Mutating a nanobody against a diphthamide synthase domain protein

Our starting design is a 115-residue nanobody that sets all three CDR loops, and part of its framework, against a diphthamide synthase domain-containing protein from Bacteroidota.

Target: MNNNLIPVVLNWSSGKDAALAYKLLQQDRYNVTQLLTTVNDEYDRVVMHGVREDLLDAQAERMGLPLIKVKLPAAPTDDAYRQAMQSTLTGLKEAGIHTAAFGDIFLEDLKIYREQQLAQVGFDAVFPLWEKDTRALVAMVEDAGIEAVIVCVNEKFLGKDFLGRKIGRDLLRDLPENVDPCGENGEFHTFVYNAPFFSSAVPVAEGEVVYKAYTQAEDDKDKWNTGFYFLDLLPAT

Starting nanobody: QLQLVESGGGLVQAGGSMRLSCAASRNVVFGKAGWHRQAPGKQRELVAKIENRNIDYADSVKGRFTISRDNTKNTVYLQMNSLKVEDTAVYYCAAQHEEIGKTYWGQGTQVTVSS

Modelled complex:
């Protein structure tokens, strides 16, 4: 074990940004020793990944890393969230982890919030993808051999024919101009089924495409909620 | 307890300007925030929404209203210019908590545009 490396818990979203963040951290002064995922029911933000929990487990297994799942009640409050996260981080700190990493790219208010919350429990925050060009990040994902597919699209920005598309330069050519190449504004989410740091690919099959929207009363024309299409990825044998 | 508090409403002459503010009662991040309005006898309608870097406006306010936010103050703004009598309504702030997905609503602030 290299005693000069900083141990890190990585926020693991199953997608390409978390995977690329992992690769960049391992090339720097960091050692990712723990994965962390928050699992909750969302009312107006559909489960952004739509990924089955056993597929998250399969990713962590192939990375050889433990995965902590912070489970929130179906209708959590901000206090419940803060308390669950502080309890988890306190446990990690007792295990010698004082740094948390995130795959966020350019959402400044989220970065500031994460830094402030982590500081309350004595953690440093790192953002290895921060403010990198998102077209360049897609190229880096492809060049790194990180294999990811789109599993969720926001219908306002992308049609369902983008589901199952592989992340790479071919996708960039087909994306509309108003869509961030990395989907950082919530335009799409991805699942990584293979990477050079996986012991083997996660075997997946395409299941059903499911549409979800939260709508107000039927005579409300300018709706707050946005519909999403999800591709239900299935474990394959 | 997390609450959204609107301010800045009141009486304004047609053609005038007004700025509404919506502040969270504690430090929190909202992935989506916006303004709705409800005129007497009408259904509530979305006026403006900001979701990360994406902004949407109702057609009736495009070019006149501007939504913005200050990430250091947990505050969302609605700048309303060239106000019309038909803009008279109660304006509601809404914001979706980034980490838990819950949408919070303010109690509303009255905007009255007189001719």
């Amino acid at each position: 074990m290299n005693n000069n490396l900083i141990p890190v818990v990585l926020n693991w979203s199953s997608g390409k940004d978390a995977a690329l963040a992992y690769k960049l951290l391992q090339q720097d002064r960091y050692n990712v020793t723990q994965l962390l995922t928050t699992v909750n029911d969302e009312y107006d933000r559909v489960v952004m990944h739509g990924v089955r929990e056993d597929l998250l487990d399969a990713q962590a297994e192939r990375m050889g890393l433990p995965l902590i799942k912070v489970k929130l009640p179906a209708a959590p409050t901000d206090d419940a969230y803060r308390q669950a996260m502080q309890s988890t981080l306190t446990g990690l700190k007792e295990a010698g982890i004082h740094t948390a990493a995130f795959g966020d790219i350019f959402l400044e208010d989220l970065k500031i919030y994460r830094e402030q919350q982590l500081a309350q429990v004595g953690f440093d925050a790192v953002f290895p993808l921060w403010e990198k060009d998102t077209r360049a990040l897609v190229a880096m994902v492809e060049d790194a051999g990180i294999e990811a597919v789109i599993v969720c699209v926001n219908e306002k920005f992308l049609g369902k024919d983008f589901l199952g598309r592989k992340i790479g330069r071919d996708l960039l050519r087909d994306l509309p101009e108003n869509v961030d190449p990395c989907g950082e504004n919530g335009e799409f989410h991805t699942f990584v089924y293979n990477a050079p740091f996986f012991s083997s690919a996660v075997p997946v099959a395409e299941g059903e495409v499911v549409y979800k929207a939260y709508t107000q009363a039927e005579d409300d024309k300018d709706k707050w909620n946005t519909g999403f299409y999800f591709l239900d990825l299935l474990p394959a044998t | 307890q997390l609450q959204l508090v609107e301010s800045g409403g009141g009486l304004v002459q047609a053609g005038g300007s007004m700025r509404l503010s919506c502040a969270a009662s504690r430090n929190v991040v909202f992935g989506k925030a916006g303004w709705h309005r409800q005129a007497p006898g009408k259904q509530r309608e979305l006026v403006a929404k900001i979701e990360n870097r994406n902004i949407d406006y109702a057609d009736s306010v495009k070019g006149r209203f501007t939504i913005s936010r200050d990430n250091t103050k947990n505050t969302v703004y609605l700048q309303m210019n060239s106000l019309k009598v038909e803009d008279t309504a109660v304006y509601y702030c809404a914001a979706q908590h980034e980490e838990i997905g819950k949408t919070y609503w303010g109690q509303g602030t009255q905007v009255t545009v007189s001719s």

CDR1 lies along the target's helices near Asp78 and Asp109, CDR2 reaches target Phe157 and Asn185, and CDR3 covers target Tyr81. Several binder side chains surround target Trp224. Numbering is sequential along each chain, with no antibody scheme.

Nothing here is measured: the structures are computed, and each mutation's effect is inferred from the predicted interface. Every round mutates the best binder so far, the parent sequence, which changes only when a variant beats it.

1. We put tryptophan in place of Val28, aspartate in place of Glu98 and threonine in place of Gly101, where the old residues at most graze the target. Would you estimate that binding strengthens, weakens or holds? Result: It weakens, by this estimate. Thr101 hydrogen-bonds to the backbone of target Ala74, but binder His97 loses target Asp78, against which Trp28 now rests. Competition there is plausible, though no single mutation can be blamed.

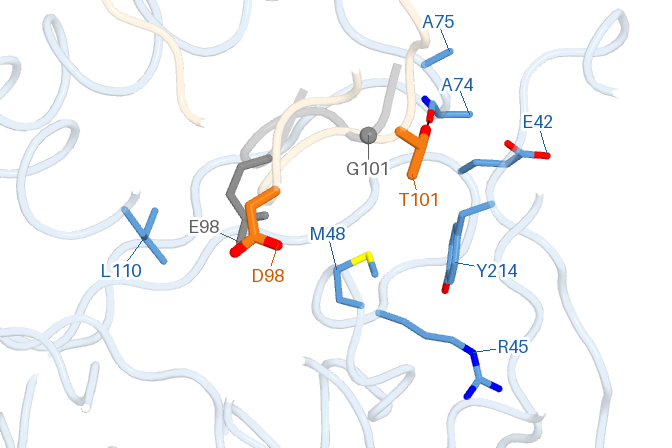
Threonine in place of Gly101 and aspartate in place of Glu98, old side chains gray and new orange, with target residues including Ala74, Leu110 and Tyr214 in blue. These views use one predicted model apiece and draw its polar contacts as dashes; the text counts only contacts that most of the models share.

2. Binder His97 hydrogen-bonds to target Asp78, while binder Ala58 has no lasting partner. How does arginine in place of each affect the favourability of binding? Result: It drops sharply in the prediction. Arg97 forms a salt bridge with Asp78, but binder Glu99 loses its polar links to target Tyr81 and Arg114. The longer side chain may unsettle CDR3.

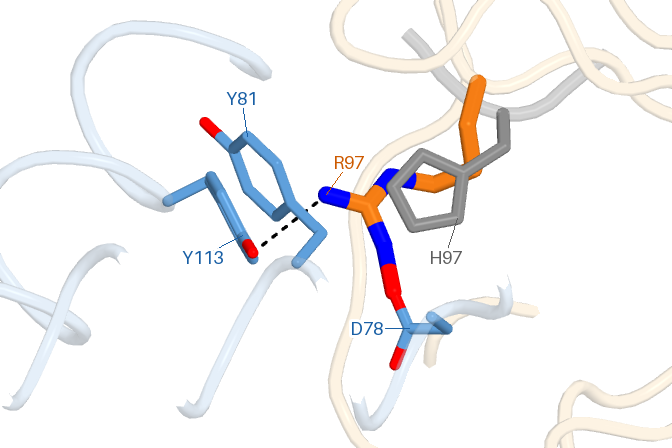
Arginine in place of His97, with target Asp78, Tyr81 and Tyr113.

3. Binder Arg26 pairs with target Asp78 and Asp79, and binder Ile100 covers target Pro76, Thr77 and Tyr81. How would you rate tyrosine in place of Arg26, with leucine in place of both Ile100 and the peripheral Val28? Result: Harmful, the model suggests. Leu100 keeps those partners, but Tyr26 cannot form the salt bridges, one possible cost.

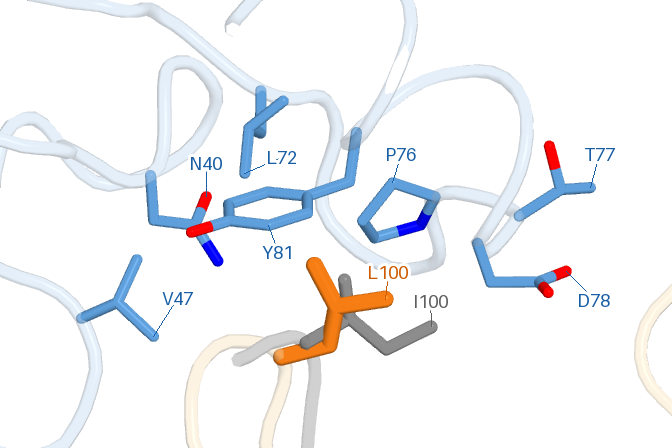
Leucine in place of Ile100, with target Pro76, Thr77, Asp78 and Tyr81.

4. Binder Lys49 lies against target Trp224, near the like charge of target Lys156. Would tryptophan in place of Lys49 loosen the grip? Result: Yes, the predicted grip loosens greatly. The variant cannot be placed reliably, so crowding beside Trp224 is only a guess at the cause.

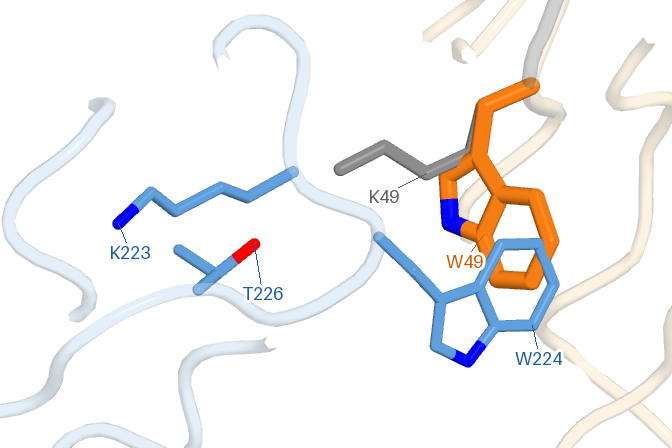
Tryptophan in place of Lys49, overlaid on the parent's pose, with target Lys223, Trp224 and Thr226.

5. Take asparagine in place of the salt-bridging Arg26, and tyrosine in place of both Asn52 and Asn54, which touch target Asn185 and Phe157 respectively. Does binding match, exceed or fall short of the parent's? Result: It exceeds it, as modelled, and this becomes the parent sequence. Asn26 hydrogen-bonds to target Asp78, and Tyr52 rests on target Leu107 and Asn185. Tyr54 adds hydrogen bonds to target Glu187 and the Asn178 backbone. The rings' reach may help, but credit belongs to the set.

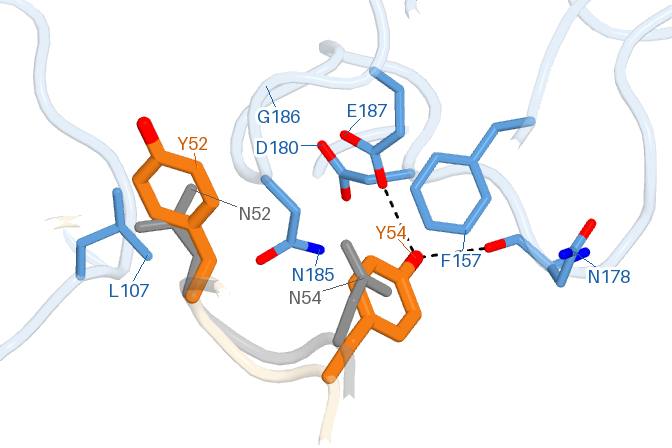
Tyrosine in place of Asn52 and Asn54, with target Leu107, Phe157, Asn185 and Glu187.

6. Binder Val29 nestles against target Asp109, Leu110 and Tyr113, while its neighbour Val28 only skims the surface. Does serine in place of both strengthen, weaken or preserve binding? Result: It roughly preserves it, by this estimate, so the parent stays. Ser28 hydrogen-bonds to target Arg82 and Ser29 to target Asp109, which loses its bond to binder Asn71. Gains and losses may cancel.

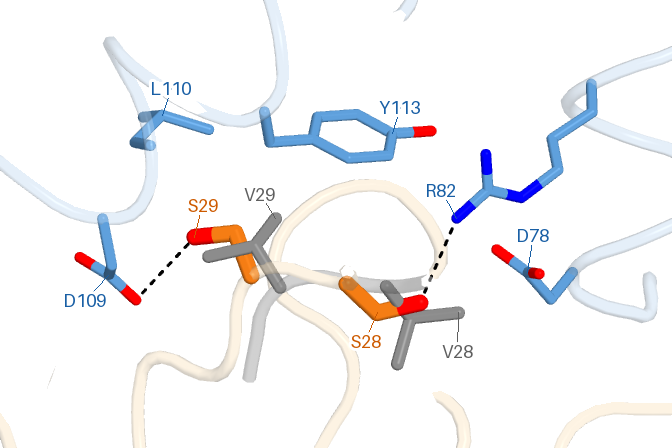
Serine in place of Val28 and Val29, with target Arg82, Asp109, Leu110 and Tyr113.

7. Binder Lys102 just brushes target Pro76 and Gln216. What does histidine in place of Lys102 do to the favourability of binding? Result: It is computed to be essentially unaffected. His102 finds no regular partner, and probably had little to lose.

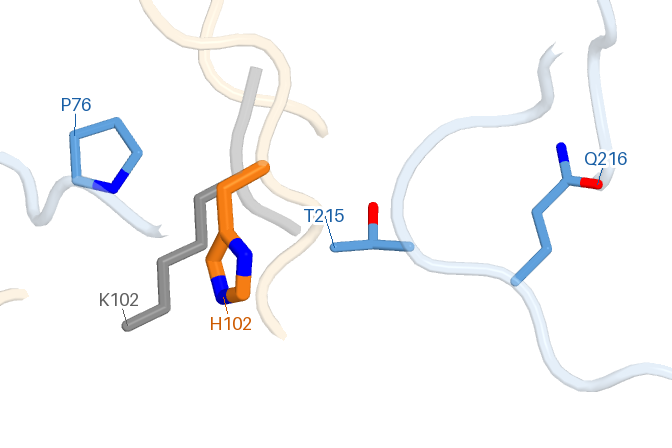
Histidine in place of Lys102, with target Pro76, Thr215 and Gln216.

8. Binder Gln96 makes only glancing contact with target Tyr214 and Trp224. How do you rate leucine in place of Gln96? Result: Most likely harmful to predicted binding. Leu96 still grazes Trp224, and binder Glu51 gains contact with target Thr226. These contacts do not explain the decline.

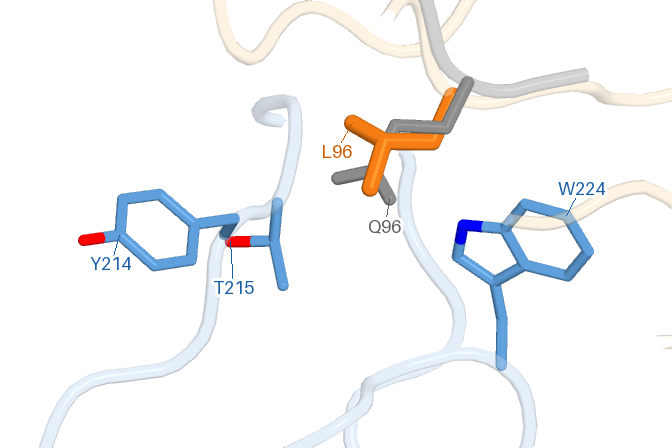
Leucine in place of Gln96, with target Tyr214, Thr215 and Trp224.

9. Consider threonine in place of Val29, beside target Asp109, and asparagine in place of Tyr52, on target Leu107 and Asn185. Would this variant lose grip? Result: No, its modelled grip stays about the same. Thr29 keeps target Leu110 and Tyr113 but leaves Asp109, while binder Asn52 and Arg53 hydrogen-bond to Asn185, perhaps compensating.

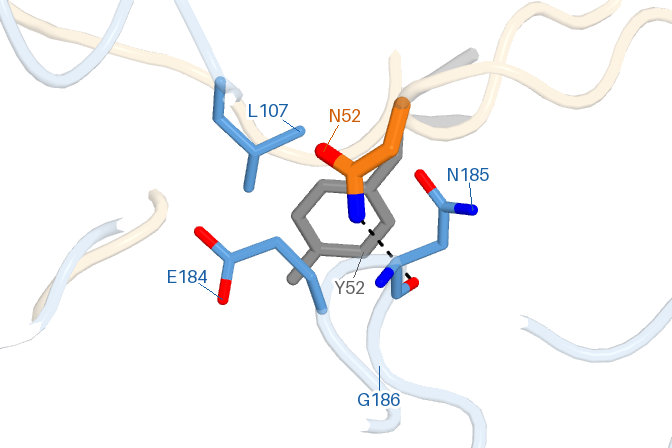
Asparagine in place of Tyr52, with target Leu107, Asn185 and Gly186.

10. Binder Asn26 bonds to target Asp78, which binder Tyr104 brushes, and binder Tyr54 bonds to target Asn178 and Glu187. With valine in place of Asn26, asparagine in place of Tyr54 and aspartate in place of Tyr104, does binding match, exceed or trail the parent's? Result: It is predicted to fall short. Those hydrogen bonds vanish, Asp104 finds no partner, and binder Leu2 leaves Asp78. The losses may add up.

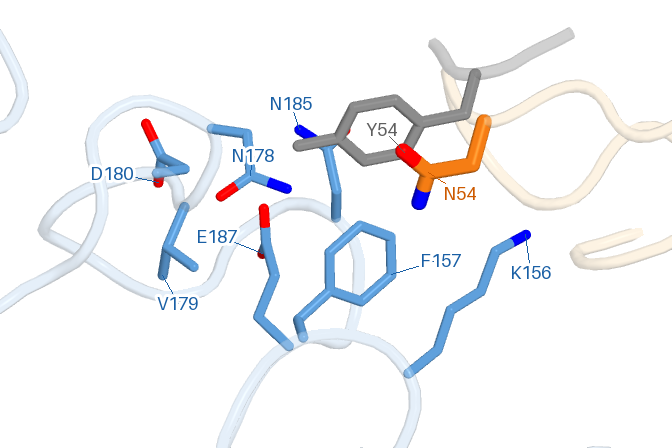
Asparagine in place of Tyr54, with target Phe157, Asn178 and Glu187.

11. Does glutamine in place of Tyr52, which leans on target Leu107 and Asn185, strengthen, weaken or preserve binding? Result: By this estimate, it more or less preserves it. Gln52 meets the same partners, suggesting that a ring is optional here.

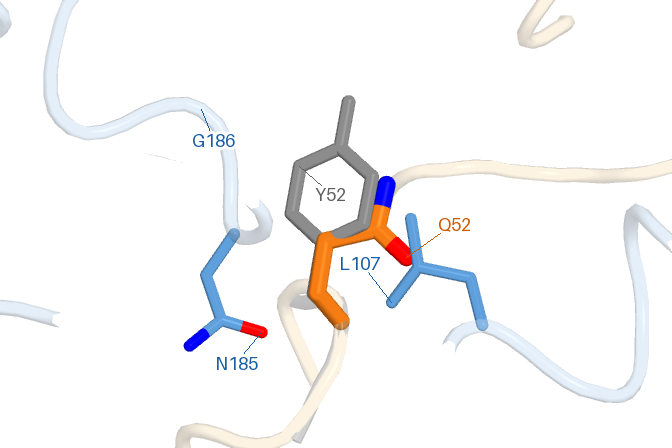
Glutamine in place of Tyr52, with target Leu107, Asn185 and Gly186.

12. Binder Tyr54 spans target Phe157, Asn178, Asn185 and Glu187. How does asparagine in place of Tyr54, alone, affect the favourability of binding? Result: It hardly moves in the prediction. Only the Phe157 contact survives, so the hydrogen bonds seem dispensable, perhaps because water can replace them. This mutation alone cannot account for round 10.

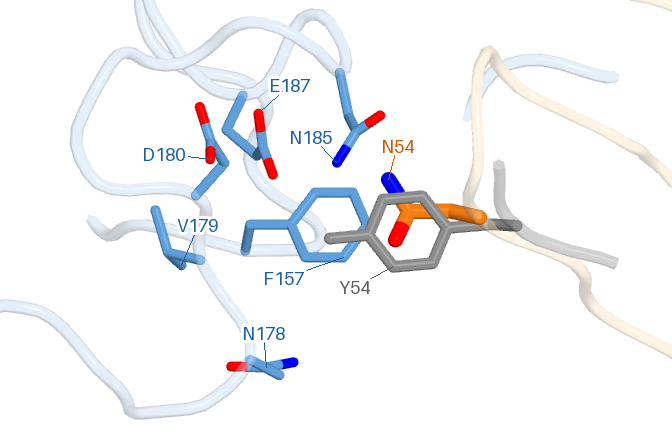
Asparagine in place of Tyr54, with target Phe157, Asn178, Asn185 and Glu187.

13. Binder Asn26 bonds to target Asp78, binder Glu99 pairs with target Arg114, and Glu99 and its neighbour Ile100 touch target Tyr81. How would you rate tyrosine in place of Asn26, aspartate in place of Glu99 and threonine in place of Ile100? Result: Very harmful, by prediction. Tyr26 rests on Asp78 without a hydrogen bond, Asp99 keeps Tyr81 but misses Arg114, and Thr100 meets target Leu72, Pro76 and Tyr81. Short polar groups may suit this greasy patch poorly.

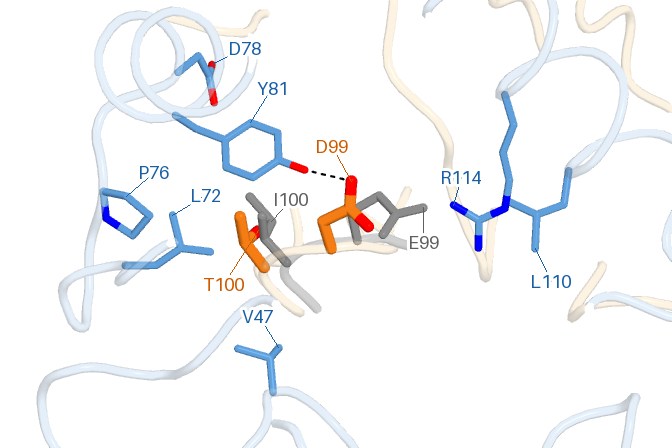
Aspartate in place of Glu99 and threonine in place of Ile100, with target Leu72, Pro76, Tyr81 and Arg114.

14. Binder Asp56 forms a salt bridge with target Lys156. Would glutamine in place of Asp56 cost any grip? Result: No, the expected grip is much the same. Gln56 scarcely reaches Lys156, so the charge pair probably contributes little.

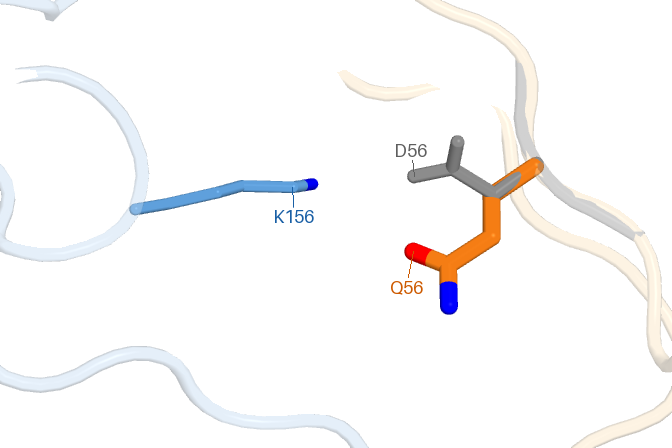
Glutamine in place of Asp56, with target Lys156.

15. Now take arginine in place of Asn26, bonded to target Asp78, and leucine in place of Glu99, bonded to target Tyr81 and Arg114. Does binding equal, exceed or fall short of the parent's? Result: It exceeds it in the model, and both mutations enter the parent sequence. Arg26 regains salt bridges with target Asp78 and Asp79, while Leu99 settles among target Tyr81, Leu110 and Tyr113. Leucine is probably easier to bury there than a carboxylate, though neither mutation is tested alone.

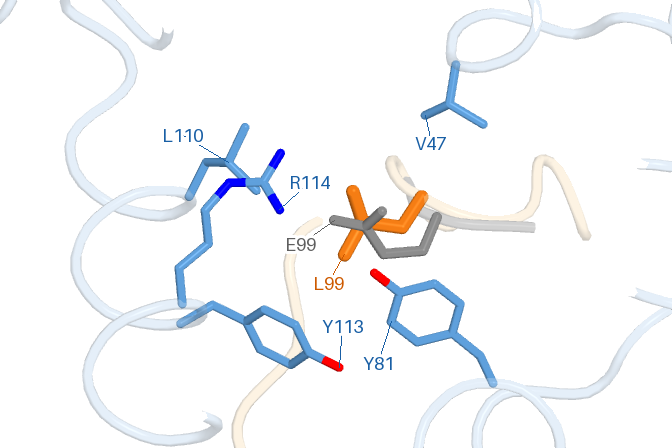
Leucine in place of Glu99, with target Tyr81, Leu110, Tyr113 and Arg114.

16. Binder Val29 still touches target Asp109, Leu110 and Tyr113. Does serine in place of Val29 strengthen, weaken or preserve binding? Result: It strengthens it, by this estimate, and is kept. Ser29 holds Leu110 and hydrogen-bonds to Asp109, which also gains a backbone bond from binder Phe30 and a salt bridge from binder Arg69. A small hydroxyl may let this network close. Context seems to matter, since round 6, with Ser28 alongside and a different parent, shows no gain.

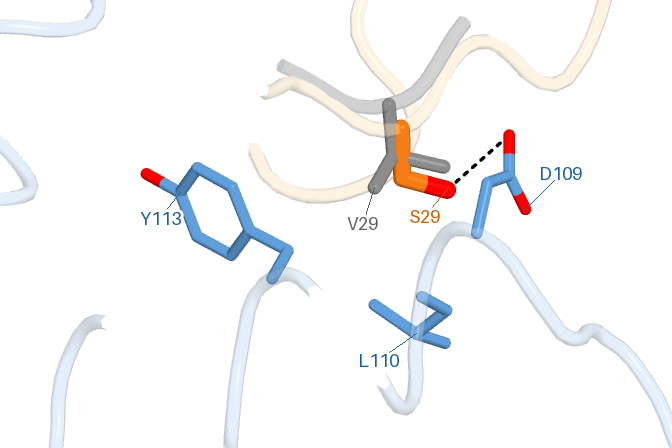
Serine in place of Val29, with target Asp109, Leu110 and Tyr113.

The best design comes from round 16 and is predicted to bind far better than the start, with a confidently modelled interface. Its new residues are Ser29, Tyr52, Tyr54 and Leu99.

Final nanobody: QLQLVESGGGLVQAGGSMRLSCAASRNVSFGKAGWHRQAPGKQRELVAKIEYRYIDYADSVKGRFTISRDNTKNTVYLQMNSLKVEDTAVYYCAAQHELIGKTYWGQGTQVTVSS

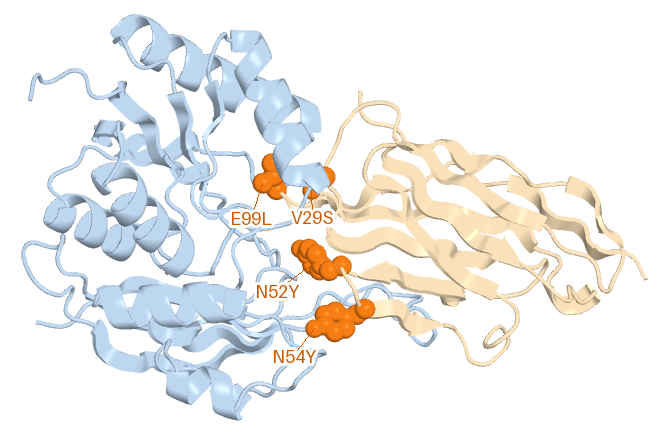
The final complex, target pale blue and binder pale orange, with side chains that differ from the start as orange spheres.

So what does this target want? The predictions favour hydrophobic side chains at binder positions 99 and 100, around target Tyr81, and a small hydrogen-bond donor at 29, facing target Asp109. That serine is the only gain traced to a single mutation. At target Asp78, the favoured design offers arginine at 26 and histidine at 97. Binder positions 52, 54, 56 and 102 are more forgiving, each accepting a polar alternative.

The predictions also favour keeping binder Lys49 and Gln96 near target Trp224, avoiding tryptophan at the first and leucine at the second. Tyrosine or valine at 26, arginine at 97 and short polar residues at 99 and 100 look unpromising too, though each is seen only alongside other mutations.